The target was a dinitrogenase iron-molybdenum cofactor biosynthesis protein from Bacillota, and the binder a nanobody. The site posed a mixed chemical problem: basic and acidic side chains lay close together on its strands, beside small greasy patches, with a polar helix end and loop at the edge. A binder had to bury the greasy parts without leaving any charge unpaired or facing its like. Every structure described here is a model, and every verdict on binding is a prediction computed from the modelled interface, not a measurement.

Target sequence: MRIAVASEENKVSGHFGHCEGFTIYEVKDRDILGSVFLDNPGHKPGFLPKYLGEQNVDVIITGGMGEKAQALFSENNIKVVVGVQGNIEEAVKEYISGNLKSTGSVCNKHEHSGSCGNH
Starting nanobody: QVQLQESGGGLVQPGGSLRLSCAASGRISSRSDMSWFRQAPGKEREFVATADWNGVLAFYADSVQGRFTVSRDNAKNTVYLQMNSLKPEDTAVYYCAINERPYGPSSYTYWGQGTQVTVSS

Modelled complex:
Amino acid sequence: MRIAVASEENKVSGHFGHCEGFTIYEVKDRDILGSVFLDNPGHKPGFLPKYLGEQNVDVIITGGMGEKAQALFSENNIKVVVGVQGNIEEAVKEYISGNLKSTGSVCNKHEHSGSCGNH
Amino acid sequence: QVQLQESGGGLVQPGGSLRLSCAASGRISSRSDMSWFRQAPGKEREFVATADWNGVLAFYADSVQGRFTVSRDNAKNTVYLQMNSLKPEDTAVYYCAINERPYGPSSYTYWGQGTQVTVSS
């Protein structure tokens, strides 16, 4: 499995399209084999989903991503995880252990009635 | 069926260099990754490096980052491992492997017989 994390230094970026780049992790049997940093090639609509799809990326992890961008990633067979903060490697470890949930954009898509704003 | 043949192993002094080659015969899928693993005596096989199918990405284990360079020649179905600044802890049998895609990111379908690398004075 190949997981891309929108990155600012060693932290998950809040803005997948305006980050420094993507830290791409190669994962086998829940173990991180290695990683590589890929500079952000730019902000053109639709370019990043296709570009990362060509790198065999299966999952993207970010702080935020708009609905149109999420649809474009899905069209390229890339699962999107939003609302993530903190250290990039820890986010990957949480994802591969099944403990990482998509939160920010999920709340904005009204599937979480009463859990996001009406406590 | 696919066969993998490693070559280029040998005895080298600490600080020296070696270049390993692995040629694949037969048909592999167009998006397959070619990887290097190694196994030292009494240890489990460990990941060394991967060359992505289109040459954009290369992955390295932390222990070899900055010293080893993986590359491939798709016209020859061959992956290379340039090993510089070799250390005694790099002593192992080095295996070439193919991860066929899209069959799953954790599937290493084909393995070579290995080539011995020995780093000692």

Residues are numbered sequentially along each chain as shown. In the starting model, D33 (CDR1) and D52 (CDR2) both formed salt bridges with target R2. L57 and F59 (CDR2) covered the greasy patch around target I24. R31 (CDR1) and R101 (CDR3) reached the polar edge at G53, N56 and E26, and Y108 (CDR3) lay against K28. This design was the first reference.

Trial 1 combined D52->N/L57->E/A58->G, all in CDR2. D52 paired with target R2, L57 lay against I24, L38 and Q55, and A58 only grazed V36. The triple change ranked far lower, and the reference stood. The model gave no placement reliable enough to read new contacts. One likely factor was the acidic side chain at 57, where a greasy one had been buried, but the three effects could not be separated.

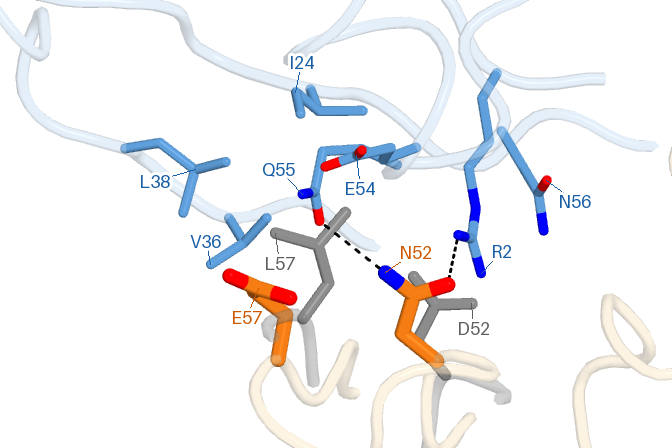
Close-up of L57->E and D52->N, with the old side chains gray, the new ones orange and target residues including R2, I24, L38 and Q55 blue. Only one of the repeated predictions is pictured each time, with dashes for its possible hydrogen bonds; the text follows the consensus of the predictions, so the two can differ.

Trial 2 combined D33->W/L57->F/F59->L. D33 held R2 but sat near the like charge of E26; L57 touched I24, L38 and Q55; F59 covered R2, I24, E26, S35 and V36. Predicted binding was greatly reduced, so the reference was kept. No trustworthy pose emerged. The loss of D33's negative charge beside R2 may have contributed, though the trial did not isolate it.

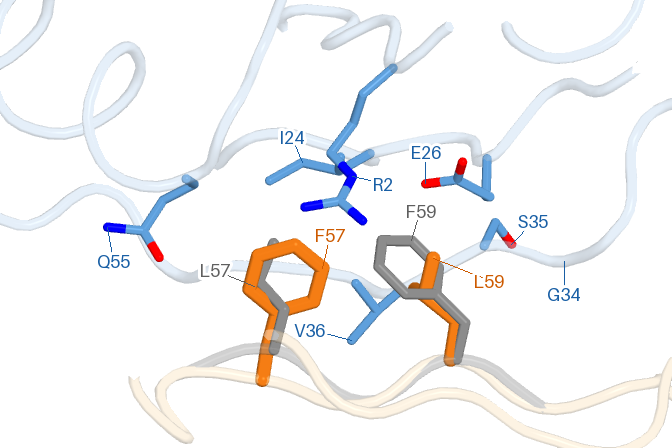
Close-up of F59->L and L57->F, the variant laid onto the earlier design's pose, near target R2, I24, V36 and Q55.

Trial 3 tested D52->Y/L57->I/F59->Y, replacing the salt bridge to R2 and reshaping both greasy contacts of CDR2. The set was computed to be far less favorable and was not carried forward. Again the binder could not be placed with confidence. The hydroxyl brought to the greasy patch by Y59 was a possible cost, but blame could not be assigned among the three.

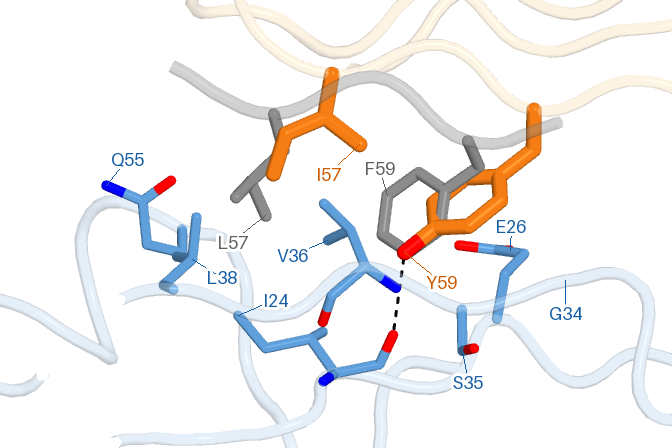
Close-up of F59->Y and L57->I, near target I24, V36, L38 and Q55.

Trial 4 made D52->N alone, exchanging the acid that paired with R2 for its neutral amide. The modelled interaction got stronger, and this design became the new reference. N52 hydrogen-bonded to both R2 and Q55 of the target, and S106 (CDR3) gained a hydrogen bond to the backbone of M1. With D33 still paired to R2, a neutral polar group at 52 probably served this mixed surface better than a second acid.

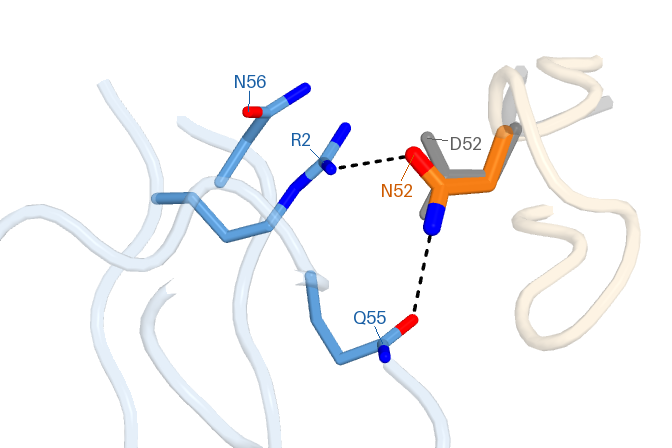
Close-up of D52->N, near target R2, Q55 and N56.

Trial 5 made D33->K, reversing the charge of the CDR1 residue that formed a salt bridge with target R2. The change was expected to hurt badly, and the reference did not move. No dependable pose was found. The simplest inference is repulsion, since lysine would have set a positive charge near that of R2.

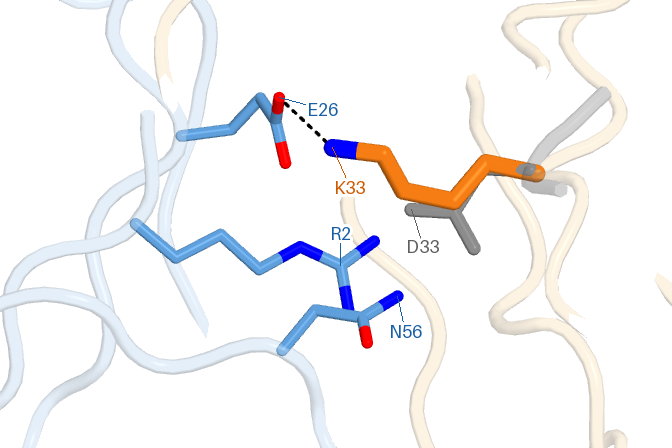
Close-up of D33->K, near target R2, E26 and N56.

Trial 6 combined D33->S/L57->R/S106->P. D33 paired with R2, L57 lay against I24, V36 and Q55, and S106 hydrogen-bonded to the backbone of M1. The combination ranked far lower and was dropped. Its placement was too uncertain to interpret. Together the changes removed an acid near R2 and put a positive charge in a greasy contact, either of which could plausibly have done harm.

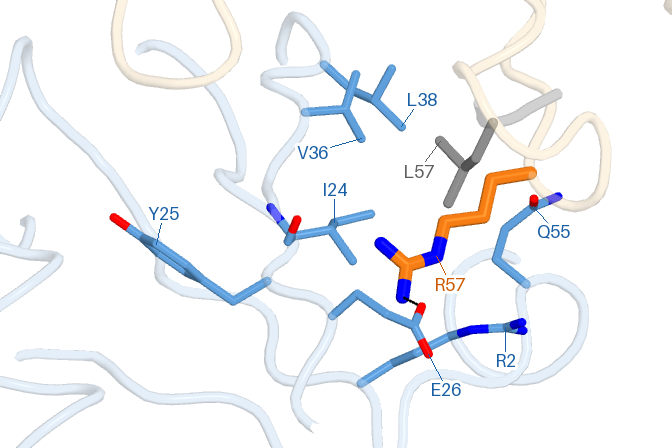
Close-up of L57->R, near target R2, I24, V36 and Q55.

Trial 7 made V56->K in CDR2, where the valine rested against target Q55. Predicted binding was reduced, and the reference was retained. K56 kept no lasting contact with the target. A long charged chain probably gained more from water than from this spot, so the small contact made by valine was lost.

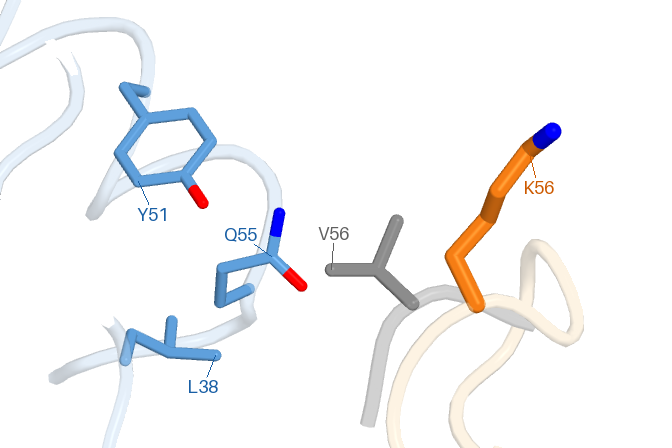
Close-up of V56->K, near target L38, Y51 and Q55.

Trial 8 combined T50->E/F59->I/S106->T. T50 (CDR2) was only just within reach of R2, F59 covered R2, I24, E26, S35 and V36, and S106 bonded to the backbone of M1. The triple change was computed to be favorable and became the new reference. E50 formed a salt bridge with R2, though close to the like charge of E26. I59 touched R2, E26, G34 and S35. T106 hydrogen-bonded to E26 and to the backbones of M1 and V27, and lay against K28. Y60 gained a backbone-to-backbone hydrogen bond with S35, and Y108 reached L33. The added polar contacts probably helped as a group; no single change could be credited.

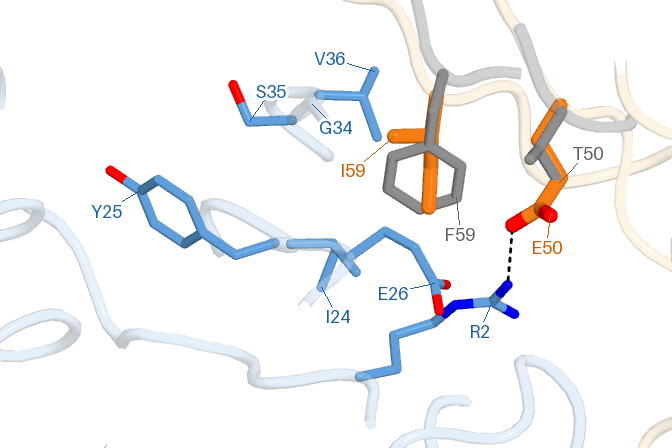
Close-up of F59->I and T50->E, near target R2, I24, E26 and S35.

Trial 9 made L57->V, trimming a side chain that touched R2, I24, V36 and Q55. The variant ranked lower, and the reference remained. V57 touched only L38 and Q55. New hydrogen bonds appeared from R31 and D33 to N56 and from N52 to the backbone of E54, but they did not make up the difference. The shorter chain presumably filled the greasy patch less well.

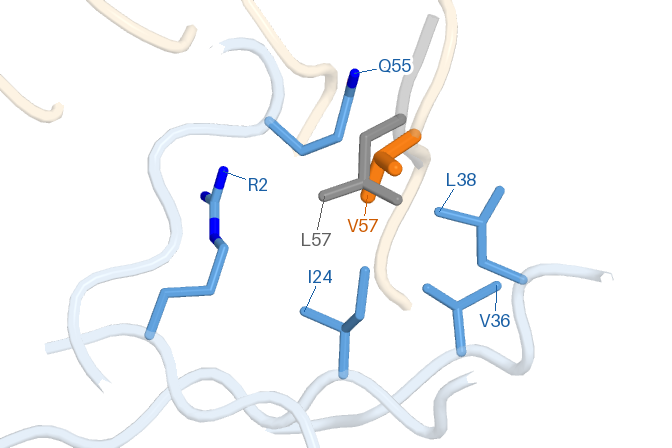
Close-up of L57->V, near target R2, I24, V36, L38 and Q55.

Trial 10 made L57->Y at the same position, replacing the leucine with a larger, partly polar ring. This too was computed to be unfavorable, and leucine was kept. Y57 nevertheless touched I24, V36, L38 and Q55 and hydrogen-bonded to R2 and to the backbone of Q55, while R31 exchanged its side-chain hydrogen bond to N56 for one from its backbone. These contacts do not explain the lower rank.

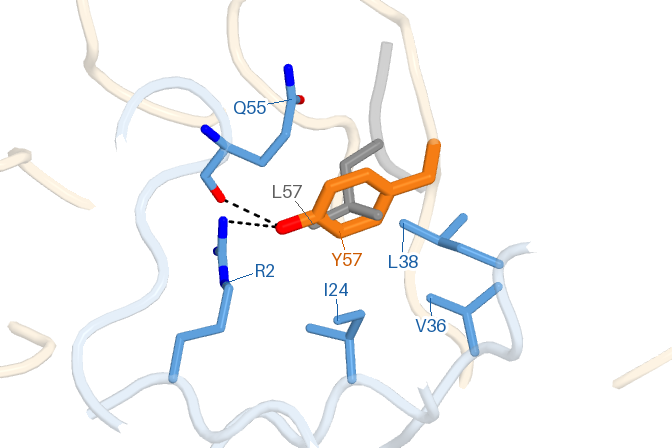
Close-up of L57->Y, near target R2, I24, V36, L38 and Q55.

Trial 11 combined D33->S/R101->Q/T106->R. D33 paired with R2; R101 paired with D58, touched N56 and bonded to its backbone, though near the like charge of R2; T106 bonded to M1, E26 and V27 and lay against K28. Predicted binding fell sharply, leaving the reference in place. No pose could be relied on. The set removed two charges that had partners and added a positive one near K28, a plausible joint cause.

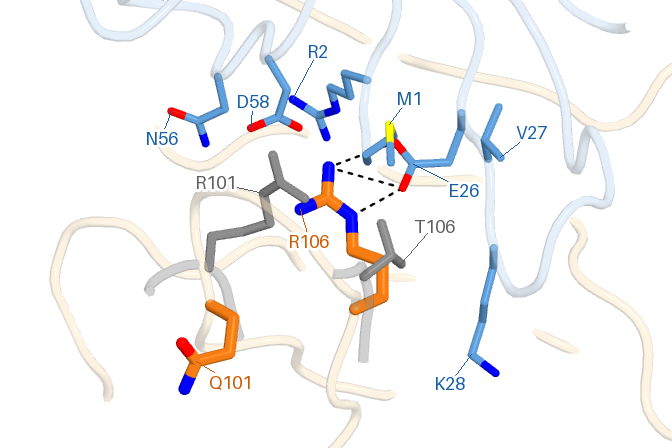
Close-up of T106->R and R101->Q, near target R2, E26, K28, N56 and D58.

Trial 12 combined R31->S/D33->Q/Y103->H. R31 hydrogen-bonded to N56 and to the backbone of G53, D33 paired with R2, and Y103 (CDR3) had no lasting contact. The modelled interaction became much weaker, and the set was rejected. H103 touched N56 and bonded to D58, as did the backbone of G104, but S31 touched nothing steadily, Q33 made only marginal contact, and R101 lost its salt bridge with D58. Two ionic pairs had gone, and the new polar contacts probably could not replace them.

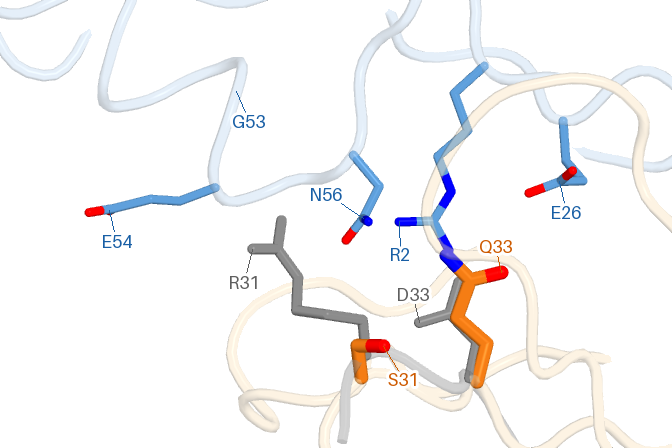
Close-up of D33->Q and R31->S, near target R2, E26, G53 and N56.

Trial 13 made I59->F, returning the starting residue to a position that touched R2, E26, G34 and S35. Predicted binding was essentially unchanged, so isoleucine stayed. F59 kept those contacts and added I24 and V36, while T106 also came to rest against E26. Both side chains are greasy, which probably let either one serve.

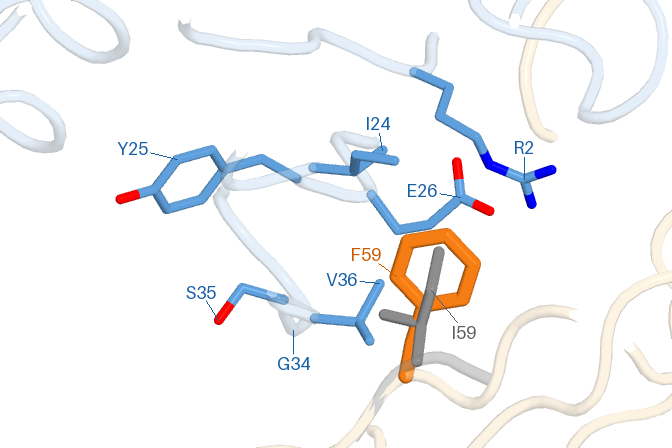
Close-up of I59->F, near target R2, I24, E26, S35 and V36.

Trial 14 made R31->K, keeping the positive charge of a residue that hydrogen-bonded to N56 and to the backbone of G53. The variant ranked about level with the reference, which was retained. K31 merely brushed N56, so both hydrogen bonds were lost at little predicted cost. They may have contributed little at this exposed polar edge.

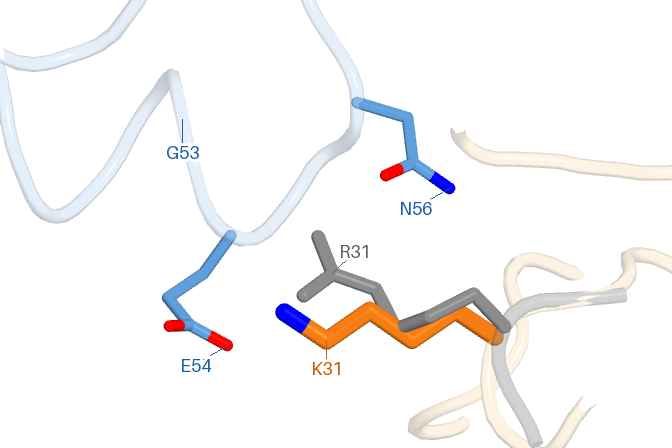
Close-up of R31->K, near target G53, E54 and N56.

Trial 15 made Y108->I, removing a CDR3 ring that lay against K28 and L33. The change was expected to hurt severely and was not adopted. I108 had no steady contact with the target. The Y60 bond to S35 and the T106 bonds to E26 and the M1 backbone also disappeared, while D33 gained one to N56. The smaller, non-aromatic side chain probably could not span the same surface.

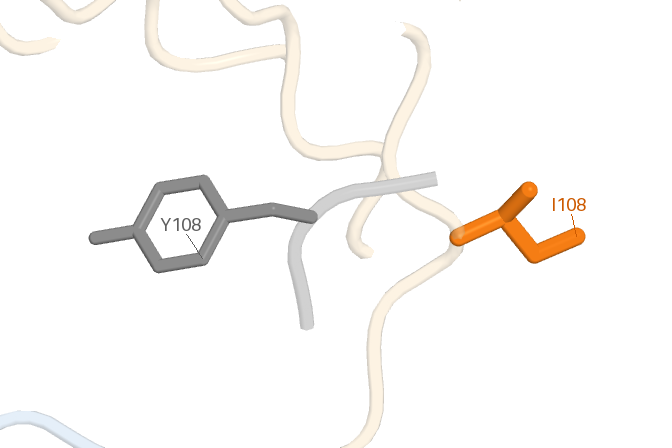
Close-up of Y108->I, the old binder laid onto the new pose, with no target residue close enough to be drawn.

Trial 16 made I59->Y, placing a hydroxylated ring where isoleucine touched R2, E26, G34 and S35. It was computed to be far less favorable, and the reference held. The model offered no firm pose. Since phenylalanine had been tolerated here, the polar hydroxyl is a likelier culprit than the ring itself.

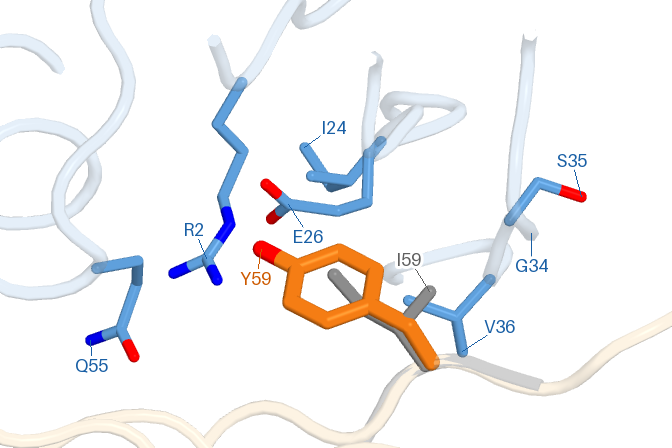
Close-up of I59->Y, the variant laid onto the earlier design's pose, near target R2, I24, E26, S35 and V36.

Trial 17 combined D33->G/E50->T/T106->S. D33 and E50 both paired with R2, and T106 bonded to M1, V27 and E26 and touched K28. The trio ranked far lower and was set aside. The binder sat in a different pose, in which T50 touched V36 while G33 and S106 had no steady contact. Losing both acids that faced R2 may have loosened the original arrangement.

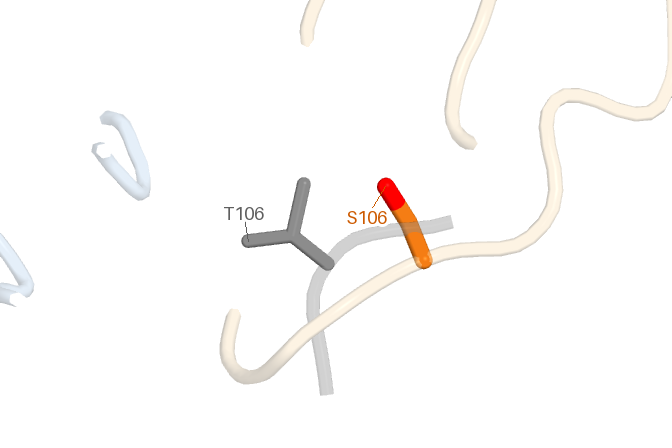
Close-up of T106->S, the old binder laid onto the new pose, with no target residue close enough to be drawn.

Trial 18 combined L57->F/R101->P/T106->V. L57 covered R2, I24, V36 and Q55, R101 paired with D58, and T106 supplied the hydrogen bonds to M1, V27 and E26. Predicted binding was strongly reduced, and nothing was carried forward. No settled pose was available. Proline and valine cannot supply the side-chain charge and hydrogen bonds they replaced, which may account for part of the loss.

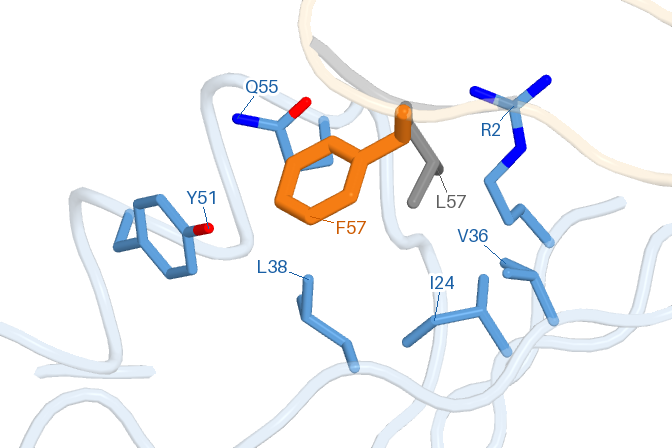
Close-up of L57->F, the variant laid onto the earlier design's pose, near target R2, I24, V36, L38 and Q55.

Trial 19 made E50->Q, neutralizing an acid that paired with R2 but sat near E26. Predicted binding was about the same, and the reference was kept. Q50 hydrogen-bonded to E26 instead. Glutamate's attraction to R2 was probably offset in part by its repulsion from E26, leaving little to choose between the two.

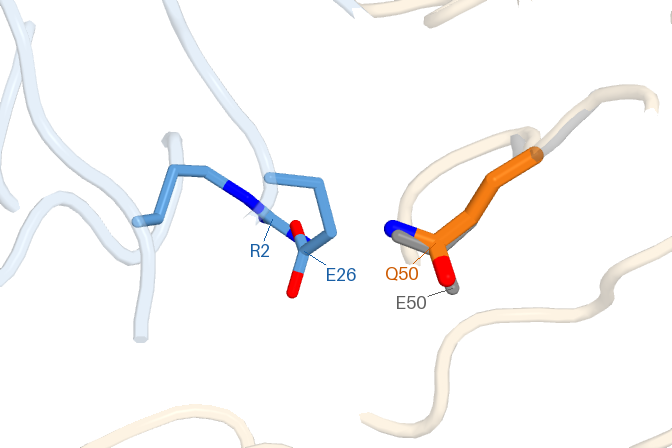
Close-up of E50->Q, near target R2 and E26.

The best design overall was therefore the reference set in trial 8, which carried T50->E, D52->N, F59->I and S106->T and was predicted to bind far better than the starting nanobody.

Best design: QVQLQESGGGLVQPGGSLRLSCAASGRISSRSDMSWFRQAPGKEREFVAEANWNGVLAIYADSVQGRFTVSRDNAKNTVYLQMNSLKPEDTAVYYCAINERPYGPTSYTYWGQGTQVTVSS

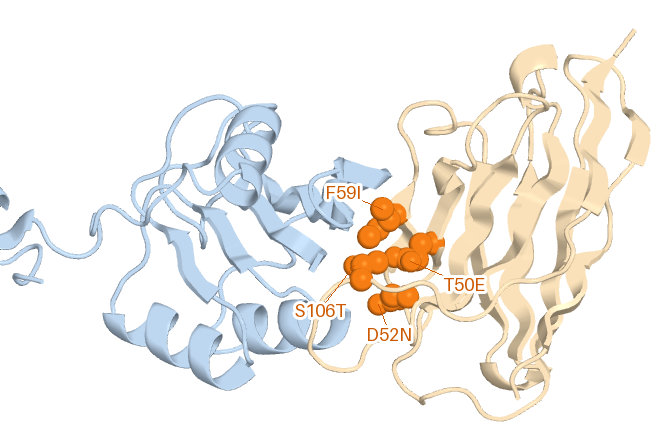
The whole modelled complex, with the target pale blue, the nanobody pale orange and the side chains that differ from the start shown as orange spheres.

The predictions favored a binder that met target R2 with an acid at 33: lysine there was strongly disfavored, and every combination that removed D33 also failed. Position 52 was better neutral and polar, as asparagine, than acidic. Position 57 favored leucine, since valine and tyrosine each ranked lower alone, and no set containing another residue there succeeded. Position 59 needed a greasy side chain, either isoleucine or phenylalanine, without tyrosine's hydroxyl. At 108, tyrosine was strongly preferred to isoleucine against K28 and L33, and at 56 valine was preferred to lysine. Some positions were more forgiving: arginine or lysine served at 31, and glutamate or glutamine at 50. Threonine at 106 and arginine at 101 made promising contacts with the strands and with N56 and D58, but they were tested only in combination, so their separate worth remains open. Above all, the predictions warned against placing positive charge beside R2 and against giving up the greasy contacts of CDR2.